Client: My target is a [ribosomal protein bS18]-alanine N-acetyltransferase from Desulfovibrionaceae: MKSTEVTTCDQMIIEVGLESIDEIRNLERVCFDYHWTEEQFKLGLERRAFYILGYVLEGLLVGYLAYSIVLDEMEVLNLGVHPDFRKQGIARGLMLALLKQCRDIDVVKGLLDVKRSNIPAISLYESLGFKQVGVRKKYYPDTNEDALLYDLDM

The starting design is a 68-residue minibinder: GPDPAIDRLYDAIAAEVRRKAAGLSEEARGLIERGLALMEFFKYDMTDDILRFRRGRLLRHVAREAAQ

Structure prediction before any mutation:
């Protein structure tokens, strides 16, 4: 695993890339019903359309955070923690590491969409200062569920 | 899955964004291309409204860079 150490909160949080694609996809499969294709991961990482922070615990990838940056805005694309490792601060740790990186490079705004039903994620984002700014009706075509739009001023 | 209407919408957005970004520095154009790449690789996972929202964001970034 290629390691880029983040100095903000945990030494176990690292930027991961194509060398870890199998581990990332295995984690995605236990976290979510909808999955990105291998080609989406490969091309997105190669073209720097997004980046991935990984939370590694005792050599095992147990959480990940996919995000994009365009100029001075960041967007959270996915945040997943292995079900067996939830409620240990892993998602919060990943988010804090991302926010520190964003401040270090003068990103001024964070954006995300979250399922209305995902109460734990909403609670986390609000605890970090994200504010709801809108709703996208029937955003998720497979579930017909609304997405709540959140912004963070940094 | 593949949808010719989504393909046409993405292609039109990308062409417009690239036209408006043509006078920017190579560095600024590269950053804009990362946003277009995200749209390109995920367009079938996006609604028309999401594609248009992302168009607006990219055009605002282009306008800000052009004003420097």
């Amino acid at each position: 695993m290629k390691s880029t150490e983040v100095t903000t909160c945990d030494q176990m949080i690292i930027e991961v890339g194509l060398e870890s694609i199998d581990e990332i996809r295995n984690l995605e499969r236990v976290c979510f019903d909808y999955h990105w294709t291998e080609e989406q991961f490969k091309l997105g990482l190669e073209r720097r359309a997004f980046y991935i922070l990984g939370y590694v615990l005792e050599g095992l990838l147990v959480g990940y955070l996919a995000y994009s940056i365009v100029l001075d805005e960041m967007e959270v694309l996915n945040l997943g923690v292995h079900p067996d490792f939830r409620k240990q601060g892993i998602a919060r740790g990943l988010m804090l590491a991302l926010l520190k990186q964003c401040r270090d490079i003068d990103v001024v705004k964070g954006l995300l969409d979250v399922k209305r039903s995902n109460i734990p994620a909403i609670s986390l984002y609000e605890s970090l200062g994200f504010k709801q700014v809108g709703v996208r009706k029937k955003y998720y075509p497979d579930t017909n569920e609304d997405a709540l739009l959140y912004d963070l001023d940094m | 899955g593949p949808d010719p209407a989504i393909d046409r919408l993405y292609d039109a957005i990308a062409a417009e964004v690239r036209r408006k970004a043509a006078g920017l520095s190579e560095e600024a154009r590269g950053l804009i291309e990362r946003g277009l790449a995200l749209m390109e690789f995920f367009k079938y996972d996006m609604t028309d409204d999401i594609l248009r929202f992302r168009r607006g964001r990219l055009l605002r970034h282009v306008a800000r860079e052009a004003a420097q």

Where do they meet?

Consultant: The binder's second helix lies across a hydrophobic patch that includes target W36, F50 and L77. Its third helix faces the target's acidic E73 and E75, along with R136 and Y139. Both helices reach the target loop carrying L71. All structures and binding outcomes here are computed predictions, not measurements.

Client: The first candidate is F to W at position 53. The phenylalanine, in the third helix, rests against target R136. What happens?

Consultant: Predicted affinity rises, and the mutation is carried forward. Tryptophan keeps the R136 contact and also reaches target L111, so its larger ring probably covers more surface.

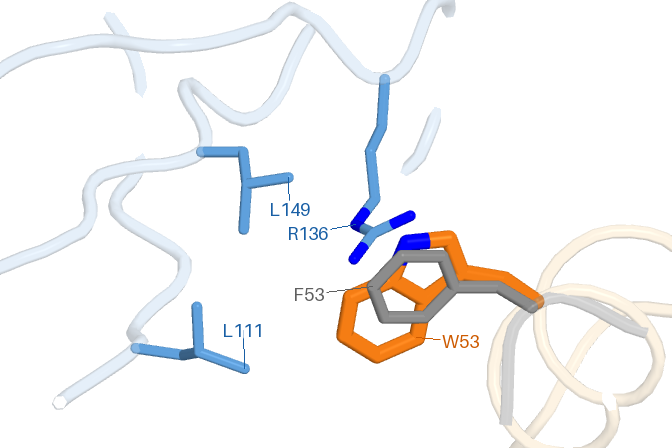
F to W at position 53, with the old side chain in gray, the new one in orange, and target L111, R136 and L149 in blue. Throughout, dashed lines are the polar contacts of just the one model drawn; only those that persist from model to model count as bonds in the text.

Client: What about R to K at position 64, where arginine forms salt bridges with target D72 and E73?

Consultant: That is predicted to be neutral against the best design so far, so arginine stays. Lysine only grazes the two acids, which suggests those bridges contribute little.

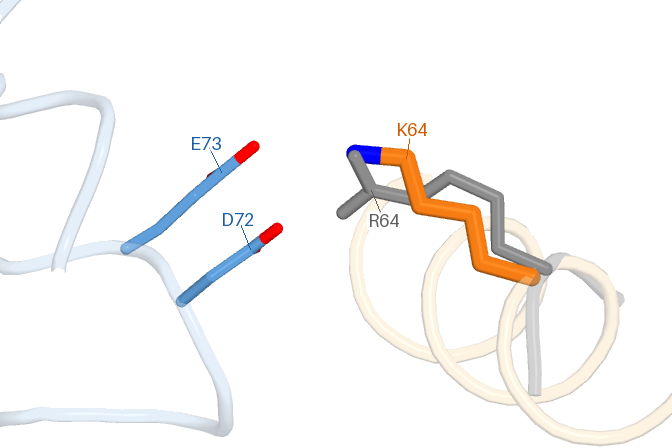
R to K at position 64, beside target D72 and E73.

Client: In the second helix, binder F42 nestles against target W36, Q40 and F50. How does F to Y at position 42 fare?

Consultant: Predicted affinity falls sharply. The binder can no longer be placed reliably, so there are no new contacts to interpret. The added hydroxyl may be hard to accommodate in this largely aromatic patch.

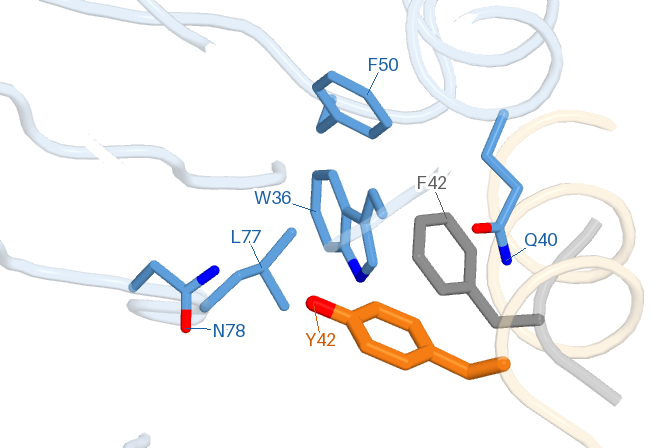
F to Y at position 42, among target W36, Q40, F50 and L77.

Client: And L to F at position 38? That leucine, one turn away, touches target L77.

Consultant: Predicted affinity holds steady, and leucine remains. Phenylalanine touches both target F50 and L77, so there seems to be room for a ring but no reward for it.

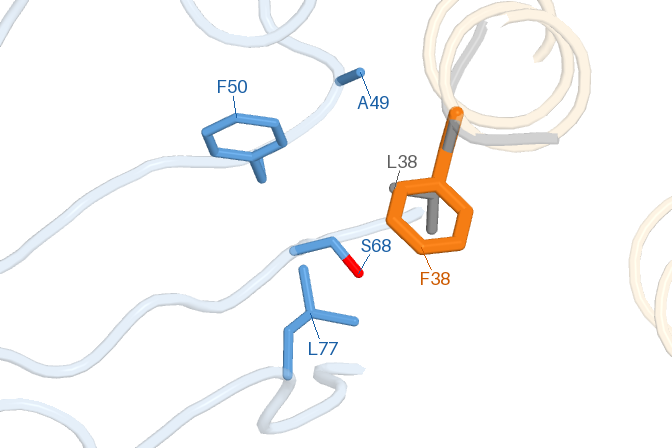
L to F at position 38, near target A49, F50 and L77.

Client: Binder R54, in the third helix, makes a salt bridge with target E75. What comes of R to Y at position 54?

Consultant: A large predicted loss, with no dependable bound arrangement. Tyrosine cannot supply the positive charge that pairs with E75, a likely cause, though its ring could also fit poorly.

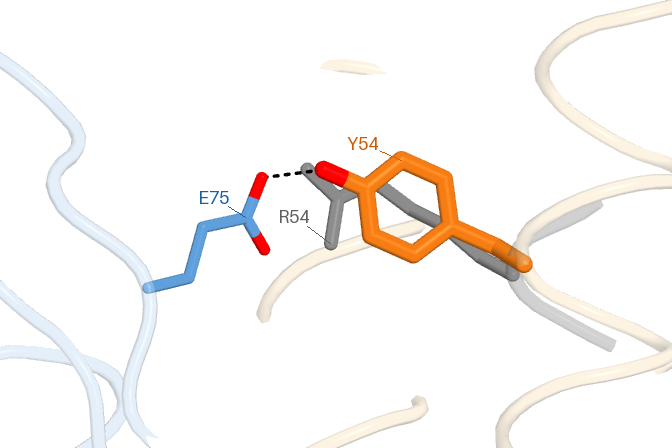
R to Y at position 54, with target E75.

Client: Next is D to M at position 45, in the second helix. The aspartate hydrogen bonds to target Y34 and Q40.

Consultant: This mutation is predicted to be deleterious. Methionine lies against target Y34 and W36, but that nonpolar contact apparently fails to repay the lost hydrogen bonds.

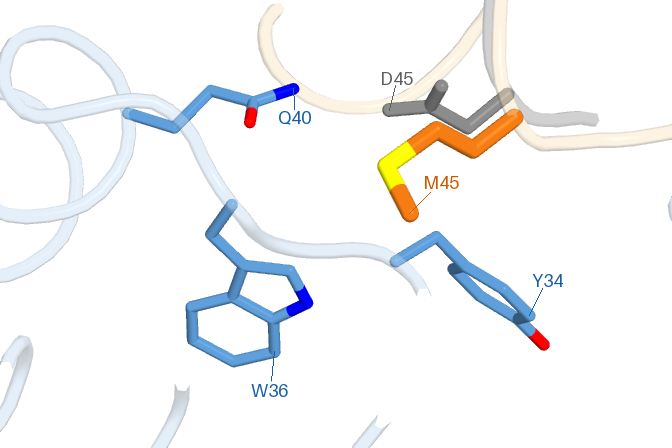
D to M at position 45, near target Y34, W36 and Q40.

Client: On the same helix, binder R34 leans on target R48, close to its like charge, and hydrogen bonds to target Y51. What does R to Q at position 34 do?

Consultant: It leaves predicted affinity about the same and is not kept. Glutamine still touches R48 but lacks the Y51 bond. Relief from charge repulsion may offset that loss.

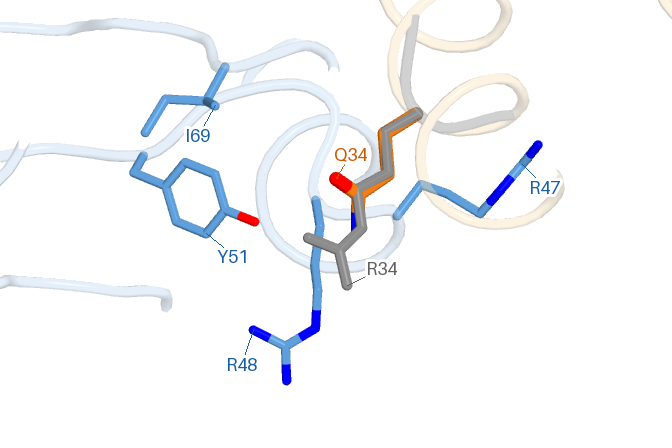
R to Q at position 34, with target R47, R48 and Y51.

Client: How about R to K at position 34, replacing that same arginine beside target R48 and Y51?

Consultant: Predicted affinity falls. Lysine retains both the R48 contact and the Y51 hydrogen bond, so the contacts do not explain the result.

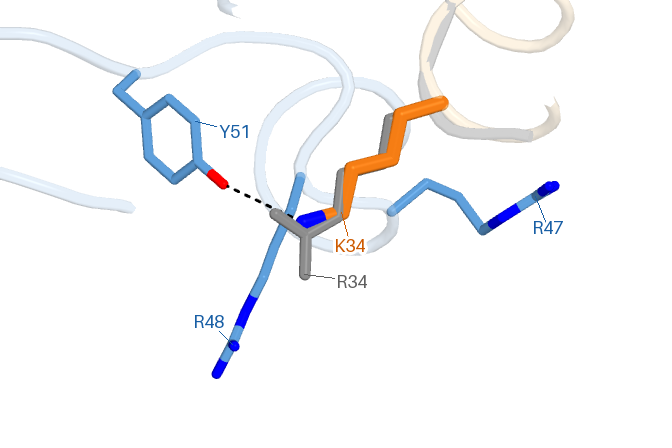
R to K at position 34, with target R47, R48 and Y51.

Client: And R to W at position 34, again starting from arginine with those neighbors?

Consultant: It is predicted to be strongly deleterious, and the binder's placement becomes uncertain. A bulky, rigid ring may not fit here, although size cannot account for the lysine result.

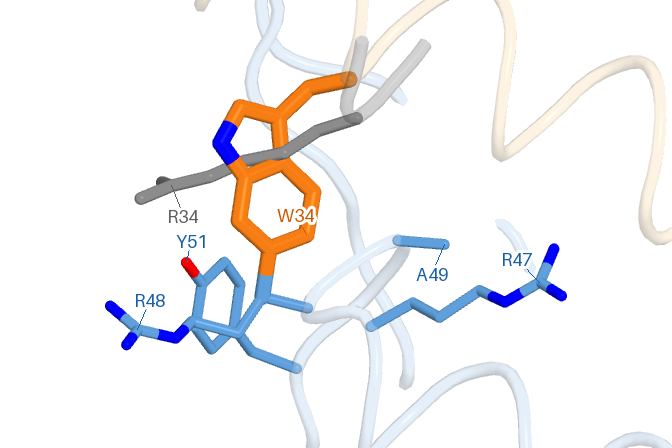
R to W at position 34, near target R47, R48, A49 and Y51.

Client: Binder A37, also in the second helix, sits against target R47. What follows from A to K at position 37?

Consultant: Predicted affinity falls steeply, and no trustworthy pose emerges. A long, positive side chain could both crowd R47 and repel it, and this candidate cannot separate those effects.

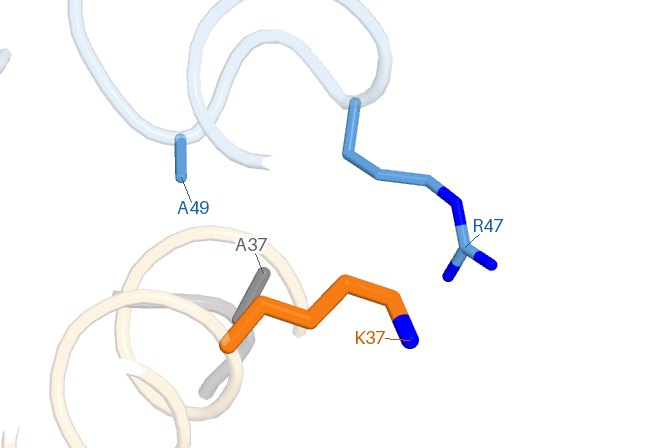
A to K at position 37, beside target R47 and A49.

Client: The best design so far still carries only W53 as a change. What if it takes L to S at position 31, where the second-helix leucine contacts target L71?

Consultant: That gives a predicted gain and is carried forward. Serine still touches L71 and now hydrogen bonds to its backbone, plausibly anchoring the helix to that loop. Elsewhere, binder F41 picks up target A49, while binder R34 loses both its close charge approach to target R48 and its bond to Y51. A small shift in seating may therefore contribute too.

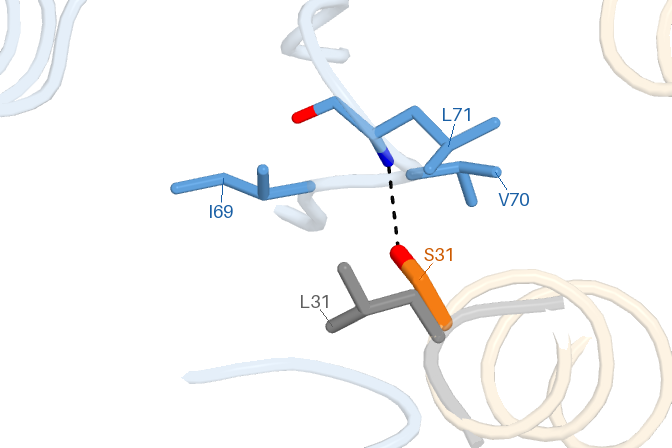
L to S at position 31, alongside target I69, V70 and L71.

Client: With S31 and W53 in place, what about F to E at position 42, replacing the ring that meets target W36, Q40 and F50?

Consultant: The predicted loss is large. Glutamate keeps only the W36 contact. Binder L38 also loses target A49, and binder D45 loses its bond to target Y34. Placing a charge in this hydrophobic patch is probably costly.

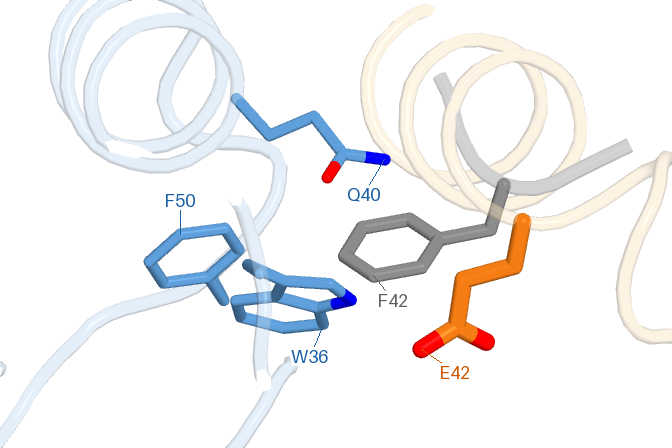
F to E at position 42, among target W36, Q40 and F50.

Client: And F to D at position 42, in that same patch?

Consultant: Predicted affinity falls far below that of the best design so far. Aspartate scarcely reaches target W36, and the binder's L38 and D45 lose their links to target A49 and Q40, respectively. New contacts, from binder A37 to target A49 and a salt bridge from binder E40 to target R47, do not compensate. Together with tyrosine and glutamate, this suggests the site prefers a wholly nonpolar ring.

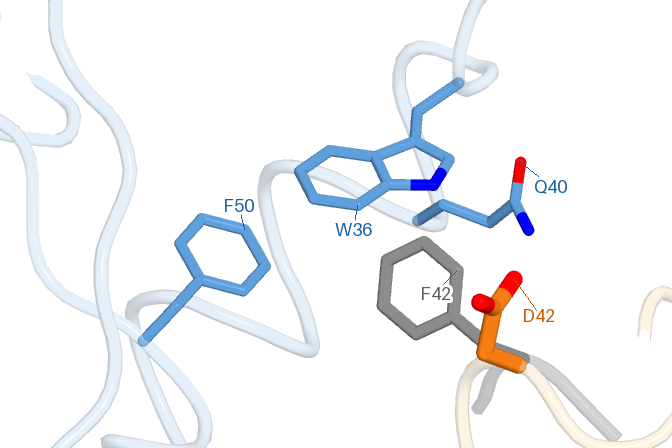
F to D at position 42, among target W36, Q40 and F50.

Client: In the third helix, binder I50 touches target R136 and Y139. How does I to T at position 50 compare?

Consultant: It is predicted to be neutral, and isoleucine stays. The smaller threonine touches only Y139, so contact with R136 from this position appears dispensable.

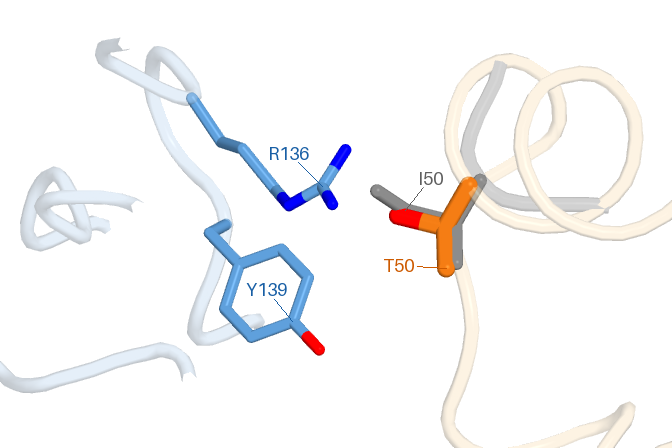
I to T at position 50, near target R136 and Y139.

Client: L to F at position 38 comes up again, now alongside S31. Here the leucine contacts target A49 and L77. What is the result?

Consultant: There is no appreciable predicted change, so leucine is retained. Phenylalanine keeps L77 but not A49, and binder D45 loses its bond to target Y34. Either hydrophobic residue seems acceptable in both backgrounds.

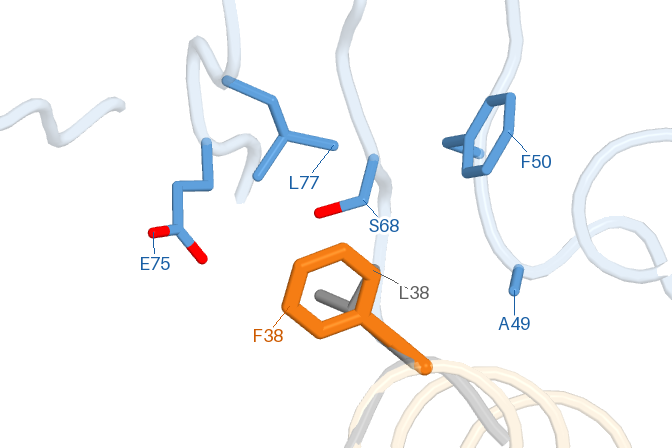
L to F at position 38, with target A49, F50 and L77.

Client: What about W to Y at position 53? In the best design so far, the tryptophan rests on target R136.

Consultant: Predicted affinity is essentially level, and tryptophan stays. Tyrosine lies on R136 too, and either ring can offer a flat face to arginine. Tryptophan's earlier contact with target L111 is absent in this background, so that explanation for its advantage over phenylalanine remains tentative.

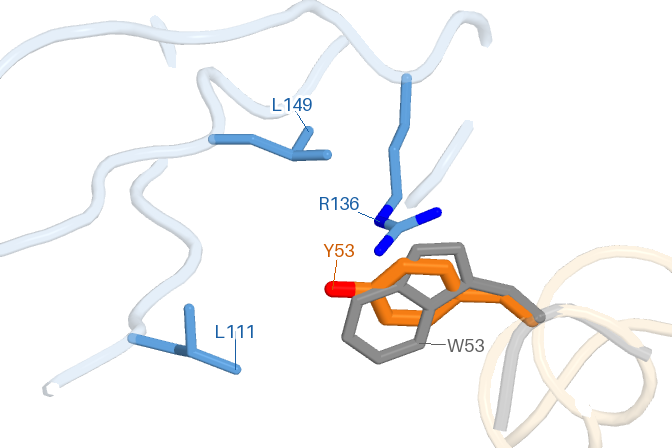
W to Y at position 53, near target L111, R136 and L149.

Client: Binder E40, in the second helix, just brushes target R47. What does E to F at position 40 bring?

Consultant: Neither a predicted gain nor a loss, and it is not kept. The ring finds no lasting target contact, probably because it sits at the interface's edge. Binder A37 loses its contact with R47 at no evident cost.

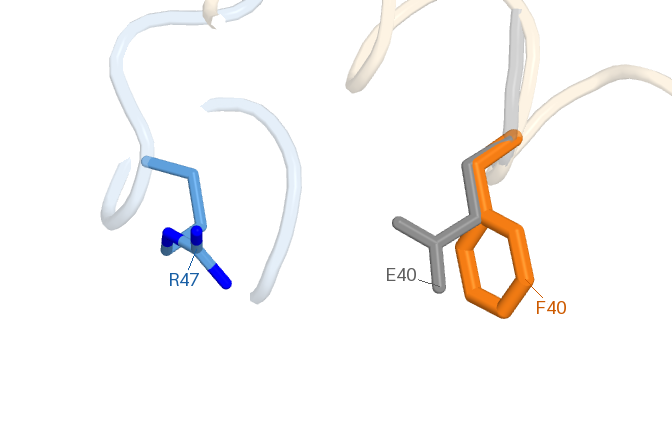
E to F at position 40, beside target R47.

Client: Which design is best overall?

Consultant: The one combining F to W at position 53 with L to S at position 31. Its predicted affinity is far above the start's, and its interface is modelled with confidence.

Its sequence is: GPDPAIDRLYDAIAAEVRRKAAGLSEEARGSIERGLALMEFFKYDMTDDILRWRRGRLLRHVAREAAQ

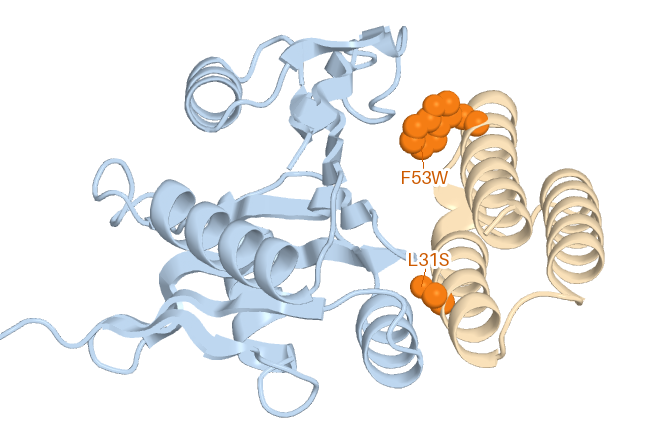
The whole final complex, with the target in pale blue, the binder in pale orange, and the changed side chains, S31 and W53, as orange spheres.

Client: So what does this target want from a binder?

Consultant: On the binder's second helix, the predictions favor a hydrophobic center flanked by hydrogen bonds. That means phenylalanine at 42 against target W36 and F50, leucine or phenylalanine at 38, aspartate at 45 for target Y34 and Q40, and serine at 31 for the backbone of target L71. Alanine suits 37, and arginine or glutamine suits 34.

On the third helix, they favor arginine at 54 opposite target E75, and tryptophan or tyrosine at 53 against target R136. Binder F41, R57 and H61 also sit well within the modelled interface, but no candidate tests them. Binder positions 40, 50 and 64 tolerate the substitutions tried.

The predictions argue against tyrosine or an acid at 42, tyrosine at 54, lysine at 37, methionine at 45, and lysine or tryptophan at 34.